# Minibinder variants against a dienelactone hydrolase domain-containing protein

The target was a dienelactone hydrolase domain-containing protein from Betaproteobacteria.

Target sequence: MIEKEVAIPTKYGTQPAFAVCPSEPGMYAPVILFMDAPGIREELRNMARRIARAGYYCLLPDLYYRLGTLRFDVPRRNEAMSVLIRGAMAACRTPMCSTTRTACWVFWMRRSKRRPALSAQSAIA

Starting minibinder sequence: QPLPPNSLELPWTDSHGNEHVLFFDRRTGEARYYRRPSDDDDDDEVELEVEEYEDEDGFRFVFIRIDFDDDDGSSLNLLFFPPR

Computed backbone of the complex, before any changes:
């Protein structure tokens, strides 16, 4: 599989995202995997990889990007961490709509409509 | 030349050893979710949400949410675009 860290332009700056697709030549439909409240972690990256293995071009954007790089060690979660997670979600409540969804959608629509499937090995600089 | 598949079957095993399967048909918008072994009380369809949206350009897409109803409050959230 081919994995990339990509940058999505938004009106608030540059949103980091993890992008993954199969290595084989072929057409791969776009899917956006949105994080849950604990945010970006290896479990979500593994889910994006599973989706890509199923024949999709998967994007996992960091919805907390306006707070900086926010990572929670979920296996060590306690009540204090749960309070912080709830606070982060409330501060960055994006109900899969508004600016973040639109930017992600525009990014994938440009790839899927004009180039409905690309080999990730032929991705262009 | 291959077209994207019209249906998705997405199996996985979580960190507790539970096996999950999400099935989604892009043509119909139908989704199903299972957790193995089949624990009917915890895996009913009330925790699977499927919403269709239309953007300002008239493109339709499907949002799928699965709340695992675990102590961690974890969820799977997917946005699929229509075929073509």
């Amino acid at each position: 599989m081919i994995e990339k860290e990509v940058a999505i332009p938004t009106k608030y700056g540059t949103q980091p995202a993890f992008a993954v697709c199969p290595s084989e030549p072929g057409m791969y439909a776009p899917v956006i995997l949105f994080m849950d409240a604990p945010g970006i972690r290896e479990e979500l990256r593994n889910m994006a990889r599973r989706i890509a293995r199923a024949g999709y071009y998967c994007l996992l954007p960091d919805l907390y990007y306006r707070l900086g790089t926010l990572r929670f060690d979920v296996p060590r979660r306690n009540e204090a961490m749960s309070v912080l997670i709830r606070g982060a979600m409330a501060a960055c409540r994006t109900p899969m709509c508004s600016t973040t969804r639109t930017a992600c959608w525009v990014f994938w629509m440009r790839r899927s409509k004009r180039r409905p499937a690309l080999s990730a090995q032929s991705a262009i600089a | 030349q291959p077209l994207p598949p019209n249906s998705l079957e997405l199996p996985w095993t979580d960190s507790h050893g539970n096996e999950h399967v999400l099935f989604f048909d892009r043509r119909t918008g139908e989704a199903r979710y299972y957790r193995r072994p089949s624990d009917d009380d915890d895996d009913d369809e009330v925790e699977l949400e499927v919403e269709e949206y239309e953007d300002e350009d008239g493109f339709r897409f499907v949002f799928i949410r699965i709340d695992f109803d675990d102590d961690d409050g974890s969820s799977l959230n997917l946005l699929f675009f229509p075929p073509r």

All structures and binding outcomes described here are computational predictions, not measurements.

## L78E+F80I

Both mutations lay in binder strand 6, where Leu78 rested against target Leu33 and Phe80 against target Val31 and Tyr56. Introduced into the starting design, which served as the initial template, L78E+F80I produced a large predicted loss in binding. The complex could not be modelled with confidence. Burying a carboxylate among hydrophobic residues is costly, and isoleucine offers less surface than an aromatic ring, so either mutation could have been responsible.

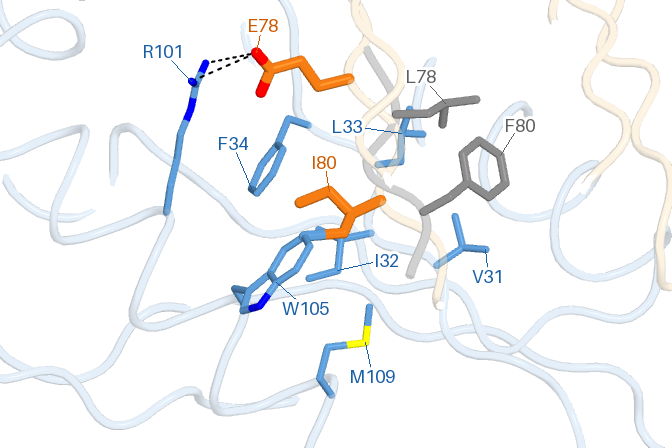
L78E+F80I near target Val31, Leu33 and Phe34, with old side chains in gray, new ones in orange and target residues in blue. In every panel, a dashed line is a polar contact in that particular model; some don't hold up in repeat predictions, and the text doesn't count them.

## S7R+F81I

Binder Ser7 grazed target Tyr56, while Phe81, just beyond strand 6, lay against target Pro30, Ile32, Trp105 and Met109. The two mutations left predicted binding about as it was, and the template was kept. Arg7 also only grazed Tyr56. Ile81 retained Pro30 and Trp105 but lost the other two partners, and binder Asp72 gained packing against target Arg77. A smaller hydrophobic residue thus appeared tolerable at position 81.

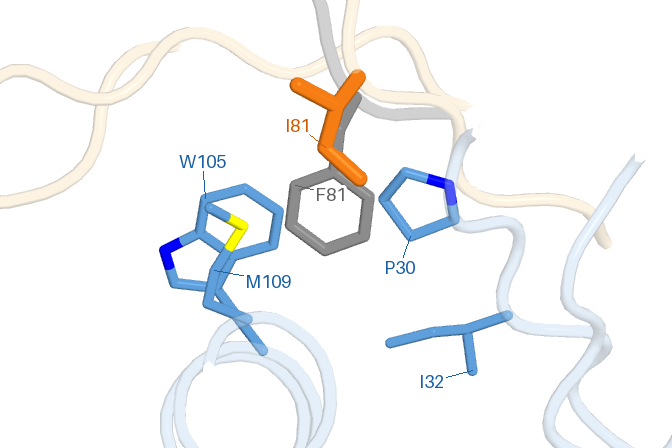
F81I with target Pro30, Ile32, Trp105 and Met109.

## S74L

Ser74, near the start of binder strand 6, made only marginal contact with target Asp36. The S74L variant showed a gain in predicted affinity and became the template. Leu74 packed against target Pro38, binder Gly73 formed a backbone hydrogen bond with target Ala37, and binder Asp72 settled against target Arg77. Leucine probably gave the nonpolar proline ring a partner that serine could not, steadying this end of the strand.

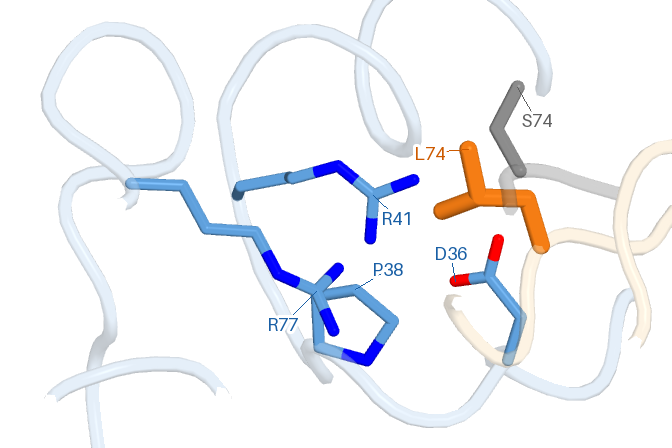
S74L with target Asp36, Pro38, Arg41 and Arg77.

## L8F+D14Q

In binder strand 1, Leu8 contacted target Tyr56, whereas Asp14 had no persistent partner on the target. According to the model, L8F+D14Q likely diminished binding severely, and it was set aside. No reliable complex emerged. A phenyl ring may have been too bulky beside Tyr56, although an effect of Gln14 could not be excluded.

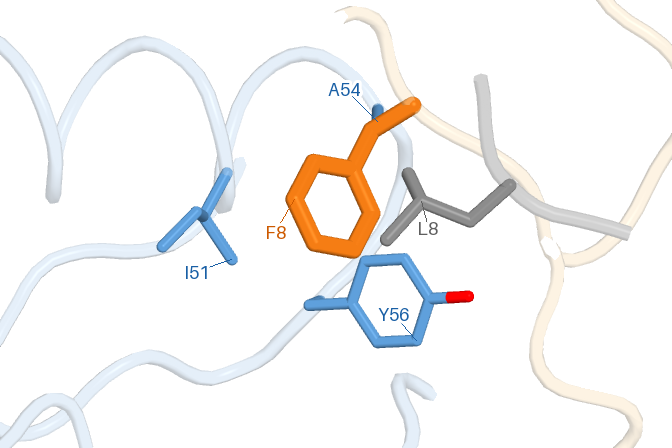
L8F with target Ile51, Ala54 and Tyr56.

## L78M+L79N

Binder Leu78 contacted target Leu33. Its neighbor Leu79 shared a backbone hydrogen bond with target Ile32 and laid its side chain against Ile32 and Phe34. Placed in the template, L78M+L79N produced a large loss in computed binding and was not retained.

The binder shifted, and Met78 met target Val31 and Ile51 instead of Leu33. Asn79 kept the backbone bond and the Phe34 contact but exchanged packing on Ile32 for target Arg101. Binder Phe59 and Phe61 reached target Trp105 and Arg101, respectively, while the links from binder Asp72 and Gly73 disappeared. A polar amide on a hydrophobic surface was a plausible cause, but the mutations were not separated.

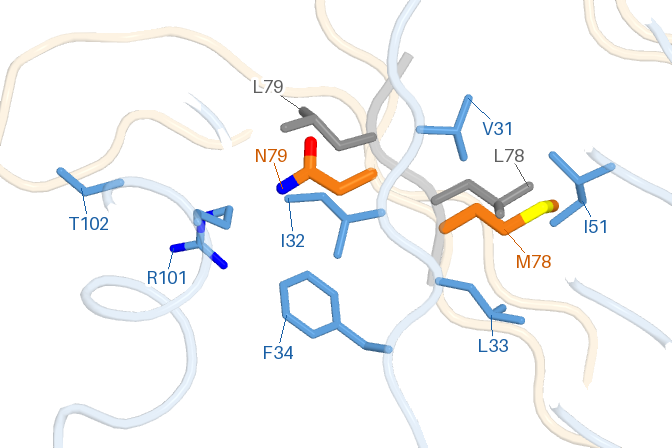
L78M+L79N with target Val31, Ile32, Leu33, Phe34, Ile51 and Arg101.

## D55F

Asp55, in binder strand 4, had no lasting contact with the target. D55F weakened predicted binding greatly and was discarded. Phe55 found no partner either, yet the contacts that had arrived with S74L, at target Ala37, Pro38 and Arg77, were all lost. The effect seemed indirect, and local contacts did not explain it.

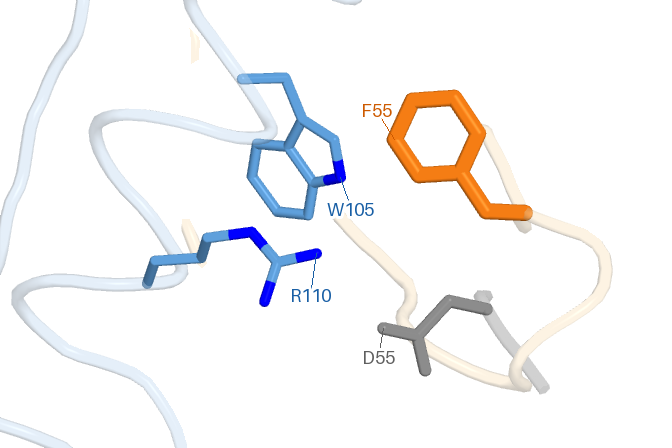
D55F with target Trp105 and Arg110.

## S15D

Ser15 occupied a binder loop and did not steadily engage the target. For the S15D variant, predicted affinity was roughly at parity with the template, which stayed in place. Asp15 brought a negative charge close to target Glu43. Any repulsion was apparently small, perhaps because water screened the charges at this peripheral site.

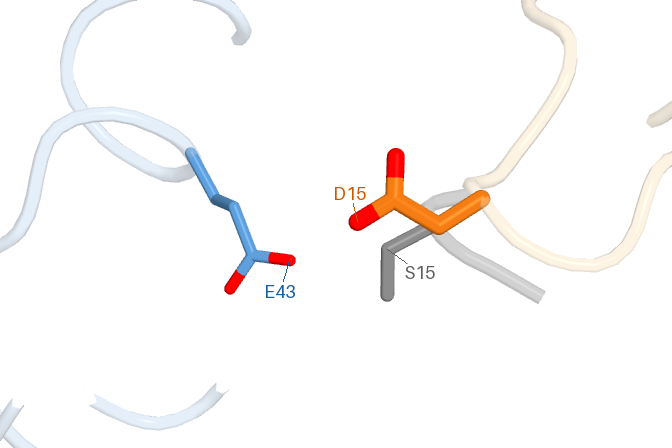
S15D with target Glu43.

## D43E+F59Q

Binder Asp43, in a loop, had no stable target contact. Phe59, in strand 5, had touched target Met109 and Lys113 in the starting design but lacked a steady partner in the current template. The model indicated that D43E+F59Q likely enhanced binding, and both mutations were carried forward with S74L. Neither new side chain engaged the target, so the contacts did not account for the gain. Replacing an unused hydrophobic ring with a polar group may have helped, but neither mutation was tested alone.

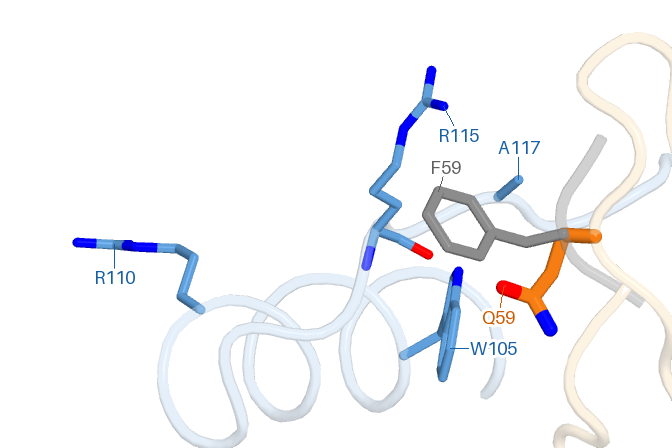
F59Q with target Trp105, Arg110, Arg115 and Ala117.

## Y53F

Tyr53, in binder strand 4, made no consistent contact with the target. Introduced into the template, Y53F produced essentially no net change in predicted binding and was not adopted. Phe53 was likewise unengaged, suggesting that the hydroxyl group contributed little.

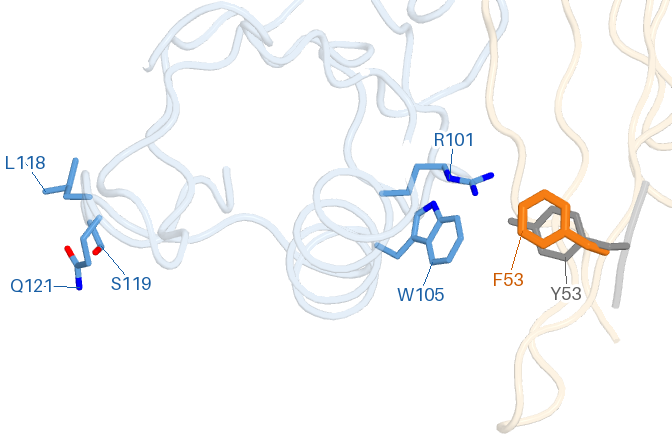
Y53F with target Arg101, Trp105, Leu118, Ser119 and Gln121.

## L78Y

Binder Leu78, in the middle of strand 6, sat against target Leu33. On its own, L78Y sharply weakened predicted binding, and leucine was kept. The model gave no dependable arrangement of the two chains. Tyrosine was probably too large and too polar at its tip. Together with the glutamate and methionine variants, this suggested a site sensitive to both shape and polarity, although only tyrosine was examined in isolation.

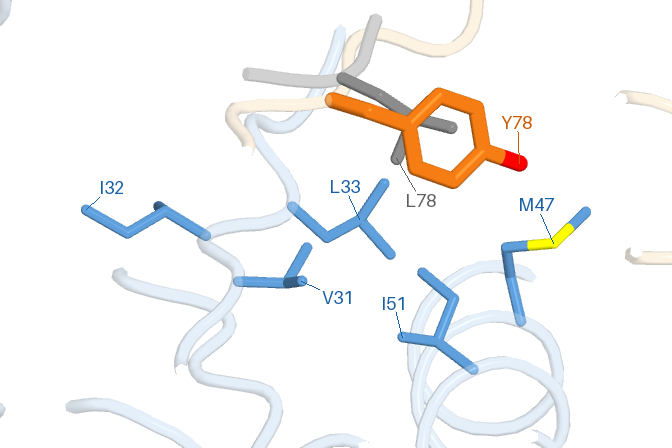
L78Y with target Val31, Ile32, Leu33, Met47 and Ile51.

## Q59D+N77F

Binder Gln59 had no regular target partner, while Asn77 both packed against target Phe34 and paired with its backbone. The Q59D+N77F variant showed a large loss in predicted affinity and was dropped. The binder could not be placed with confidence. A bulky ring at position 77 may have disturbed the strand pairing, but the added charge at position 59 remained a possible contributor.

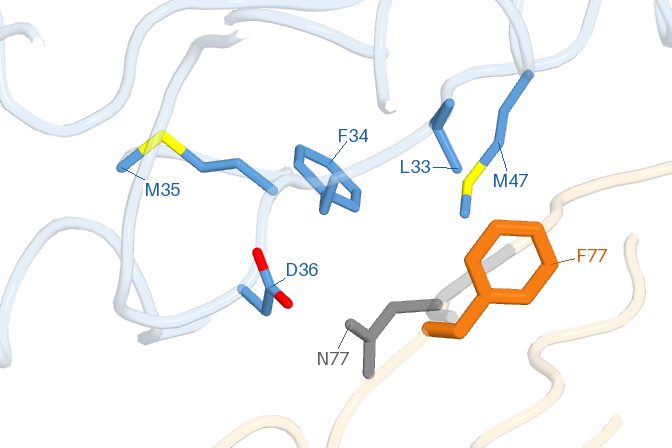
N77F with target Leu33, Phe34, Met35, Asp36 and Met47.

## P4N

Pro4, in the binder's N-terminal loop, only brushed target Met27 in this template. By the model's estimate, P4N likely had little effect on binding, so the template was unchanged. Asn4 held no steady contact, the binder moved, and its Phe81 gained a backbone hydrogen bond with target Pro30. The proline's light contact appeared dispensable.

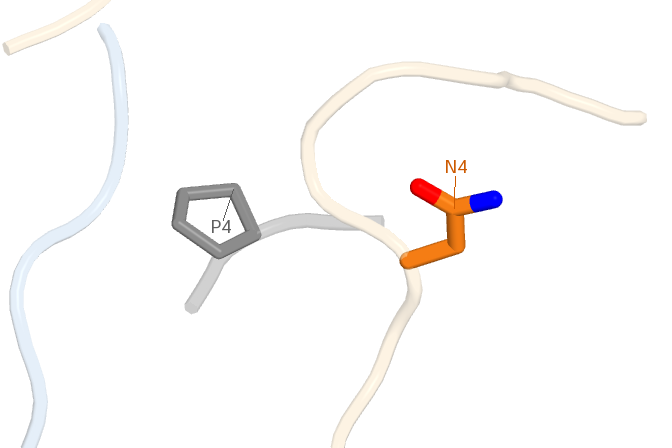
P4N, with the old binder laid onto the new pose and no target residue close enough to draw.

## P2I+L79R

Binder Pro2 had no sustained target contact, whereas Leu79 covered target Ile32 and Phe34 and was hydrogen-bonded to the Ile32 backbone. Added to the template, P2I+L79R produced a large predicted loss in binding and was rejected. No trustworthy complex was obtained. Arg79 was the likelier cause, since it would put a positive charge on a hydrophobic patch near target Arg101. This agreed with the Asn79 variant, although both carried a second mutation.

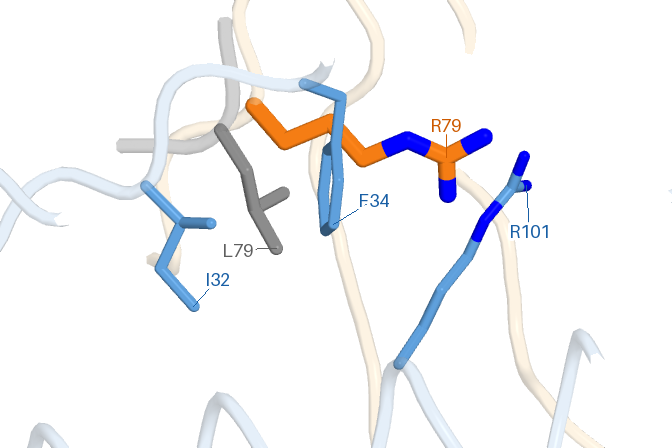
L79R with target Ile32, Phe34 and Arg101.

## F63I+N77Y

Both binder residues adjoined target Phe34, Phe63 glancingly from strand 5 and Asn77 through packing and a backbone hydrogen bond. F63I+N77Y weakened predicted binding substantially and was not kept.

Tyr77 preserved both interactions with Phe34, and Ile63 lost contact, but the binder was displaced. Its Leu8 moved from target Tyr56 to Ile51, its Trp12 moved from target Arg50 to Glu43, and its Pro11 met Arg50. Binder Asp72 no longer packed against target Arg77. As with Phe77, an aromatic residue may have fitted poorly here, though neither was tested singly.

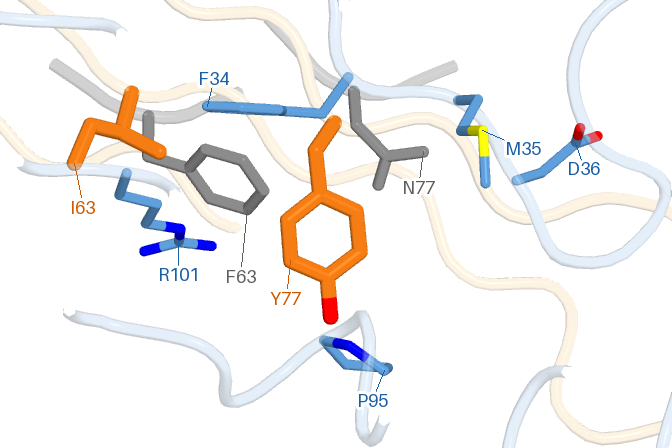
F63I+N77Y with target Phe34, Met35, Asp36, Pro95 and Arg101.

## D55V+F61Y

Binder Asp55 lacked a steady partner, while Phe61, in strand 5, lay against target Trp105. The D55V+F61Y variant showed a loss in predicted affinity, and the template was retained. Val55 made no lasting contact, and Tyr61 left Trp105 to skim target Met109 and Lys113. The binder shifted, losing packing against target Arg50 and Arg77 and the backbone bond to Ala37. The added hydroxyl may have disrupted the aromatic contact, but D55F had shown that replacing Asp55 could be costly by itself.

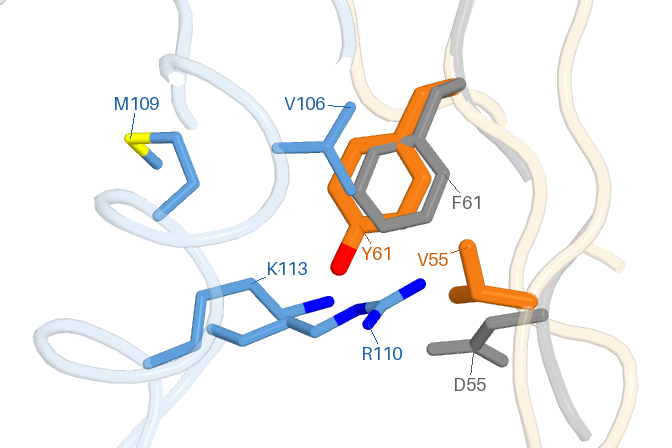
D55V+F61Y with target Val106, Met109, Arg110 and Lys113, the old binder laid onto the new pose.

## P4A

Binder Pro4 lightly touched target Met27. The model suggested that P4A likely made no appreciable difference to binding, and it was not taken up. Ala4 rested against target Ala29. As with asparagine, the result implied that this position carried little of the interface.

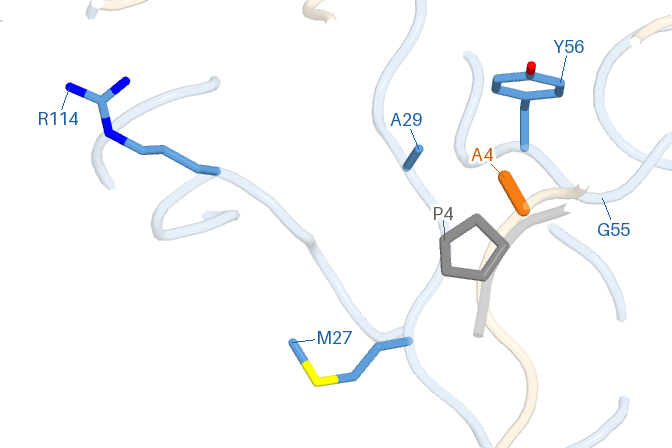
P4A with target Met27, Ala29, Gly55, Tyr56 and Arg114.

## D55W+L74N

Binder Asp55 had no persistent contact, and Leu74 lay against target Pro38. Introduced into the template, D55W+L74N produced a loss in predicted binding and was not carried forward.

Trp55 reached target Trp105, but Asn74 only grazed target Asp36, Pro38 and Arg41. In the shifted complex, binder Pro4 and Phe81 gained packing against target Met27 and Trp108, respectively, while binder Arg26 left target Tyr56 and the Gly73 bond to target Ala37 was lost. Removing the leucine plausibly undid its earlier benefit, although the loss of Asp55 may also have contributed.

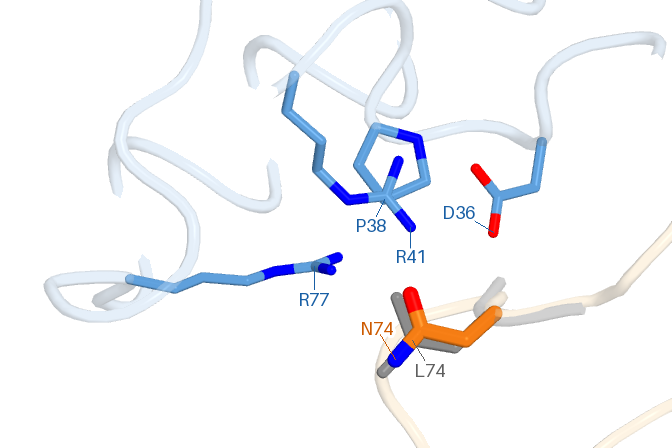
L74N with target Asp36, Pro38, Arg41 and Arg77.

## R84Y

Arg84, the binder's C-terminal residue, did not steadily contact the target. R84Y left predicted binding essentially as it was and was not adopted. Tyr84 brushed target Tyr56, the binder moved, and its Phe81 formed a backbone hydrogen bond with target Pro30. These peripheral contacts apparently added little.

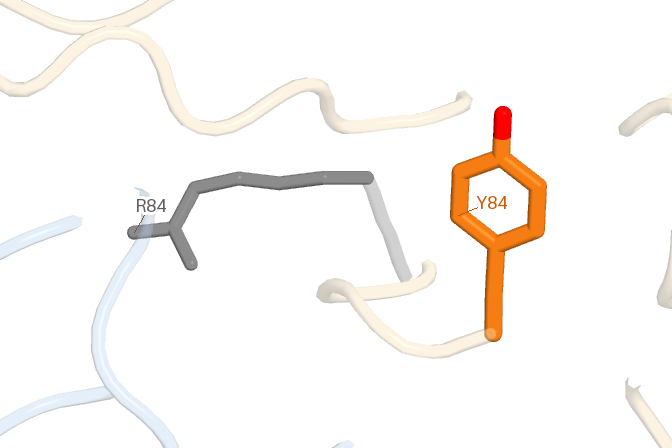
R84Y, with the old binder laid onto the new pose and no target residue close enough to draw.

## Final design and what the predictions favor

The best design carried D43E+F59Q+S74L. It had a confidently modelled interface and was predicted to bind better than the starting design.

Final sequence: QPLPPNSLELPWTDSHGNEHVLFFDRRTGEARYYRRPSDDDDEDEVELEVEEYEDEDGQRFVFIRIDFDDDDGLSLNLLFFPPR

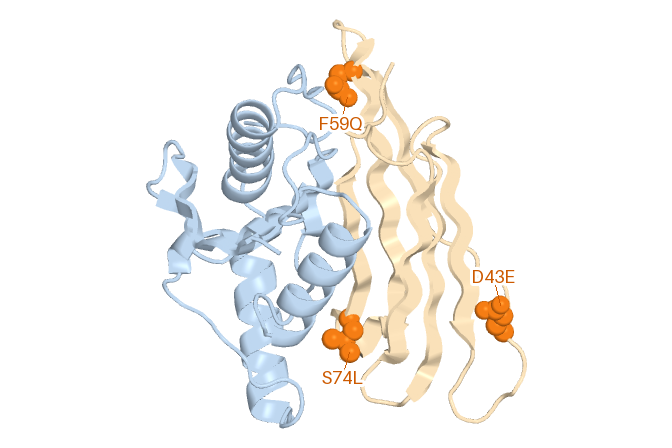
The final complex, with the target in pale blue, the binder in pale orange and side chains that differ from the start as orange spheres.

The predictions favored a binder that lays a strand along the target's own. Binder Leu79, Asn77 and Gly73 paired through their backbones with target Ile32, Phe34 and Ala37, with further hydrogen bonds from Ser75 to target Asp36 and from Asp72 to target Arg77. Hydrophobic side chains flanked this pairing: binder Leu74 on target Pro38, Leu76 on Met47, Leu78 on Leu33, Leu79 on Ile32 and Phe34, and Phe80 on Val31 and Tyr56. Around the strand, binder Leu10 and Trp12 covered target Met47, Arg50 and Ile51, binder Leu8 and Arg26 met target Tyr56, and binder Phe61 and Phe81 met target Trp105.

The best-supported choices in the binder were leucine at positions 74 and 78 and aspartate at 55, despite its lack of a steady contact. Evidence from paired mutations also favored leucine at 8 and 79, asparagine at 77, phenylalanine at 61 and 80, and Glu43 together with Gln59. Positions 4, 7, 15, 53, 81 and 84 tolerated the substitutions tried. The predictions argued against charged or polar side chains at 78 and 79, aromatic rings at 77 and 78, and hydrophobic replacements at 55, and they did not reward new peripheral contacts that came at the expense of the central strand's fit.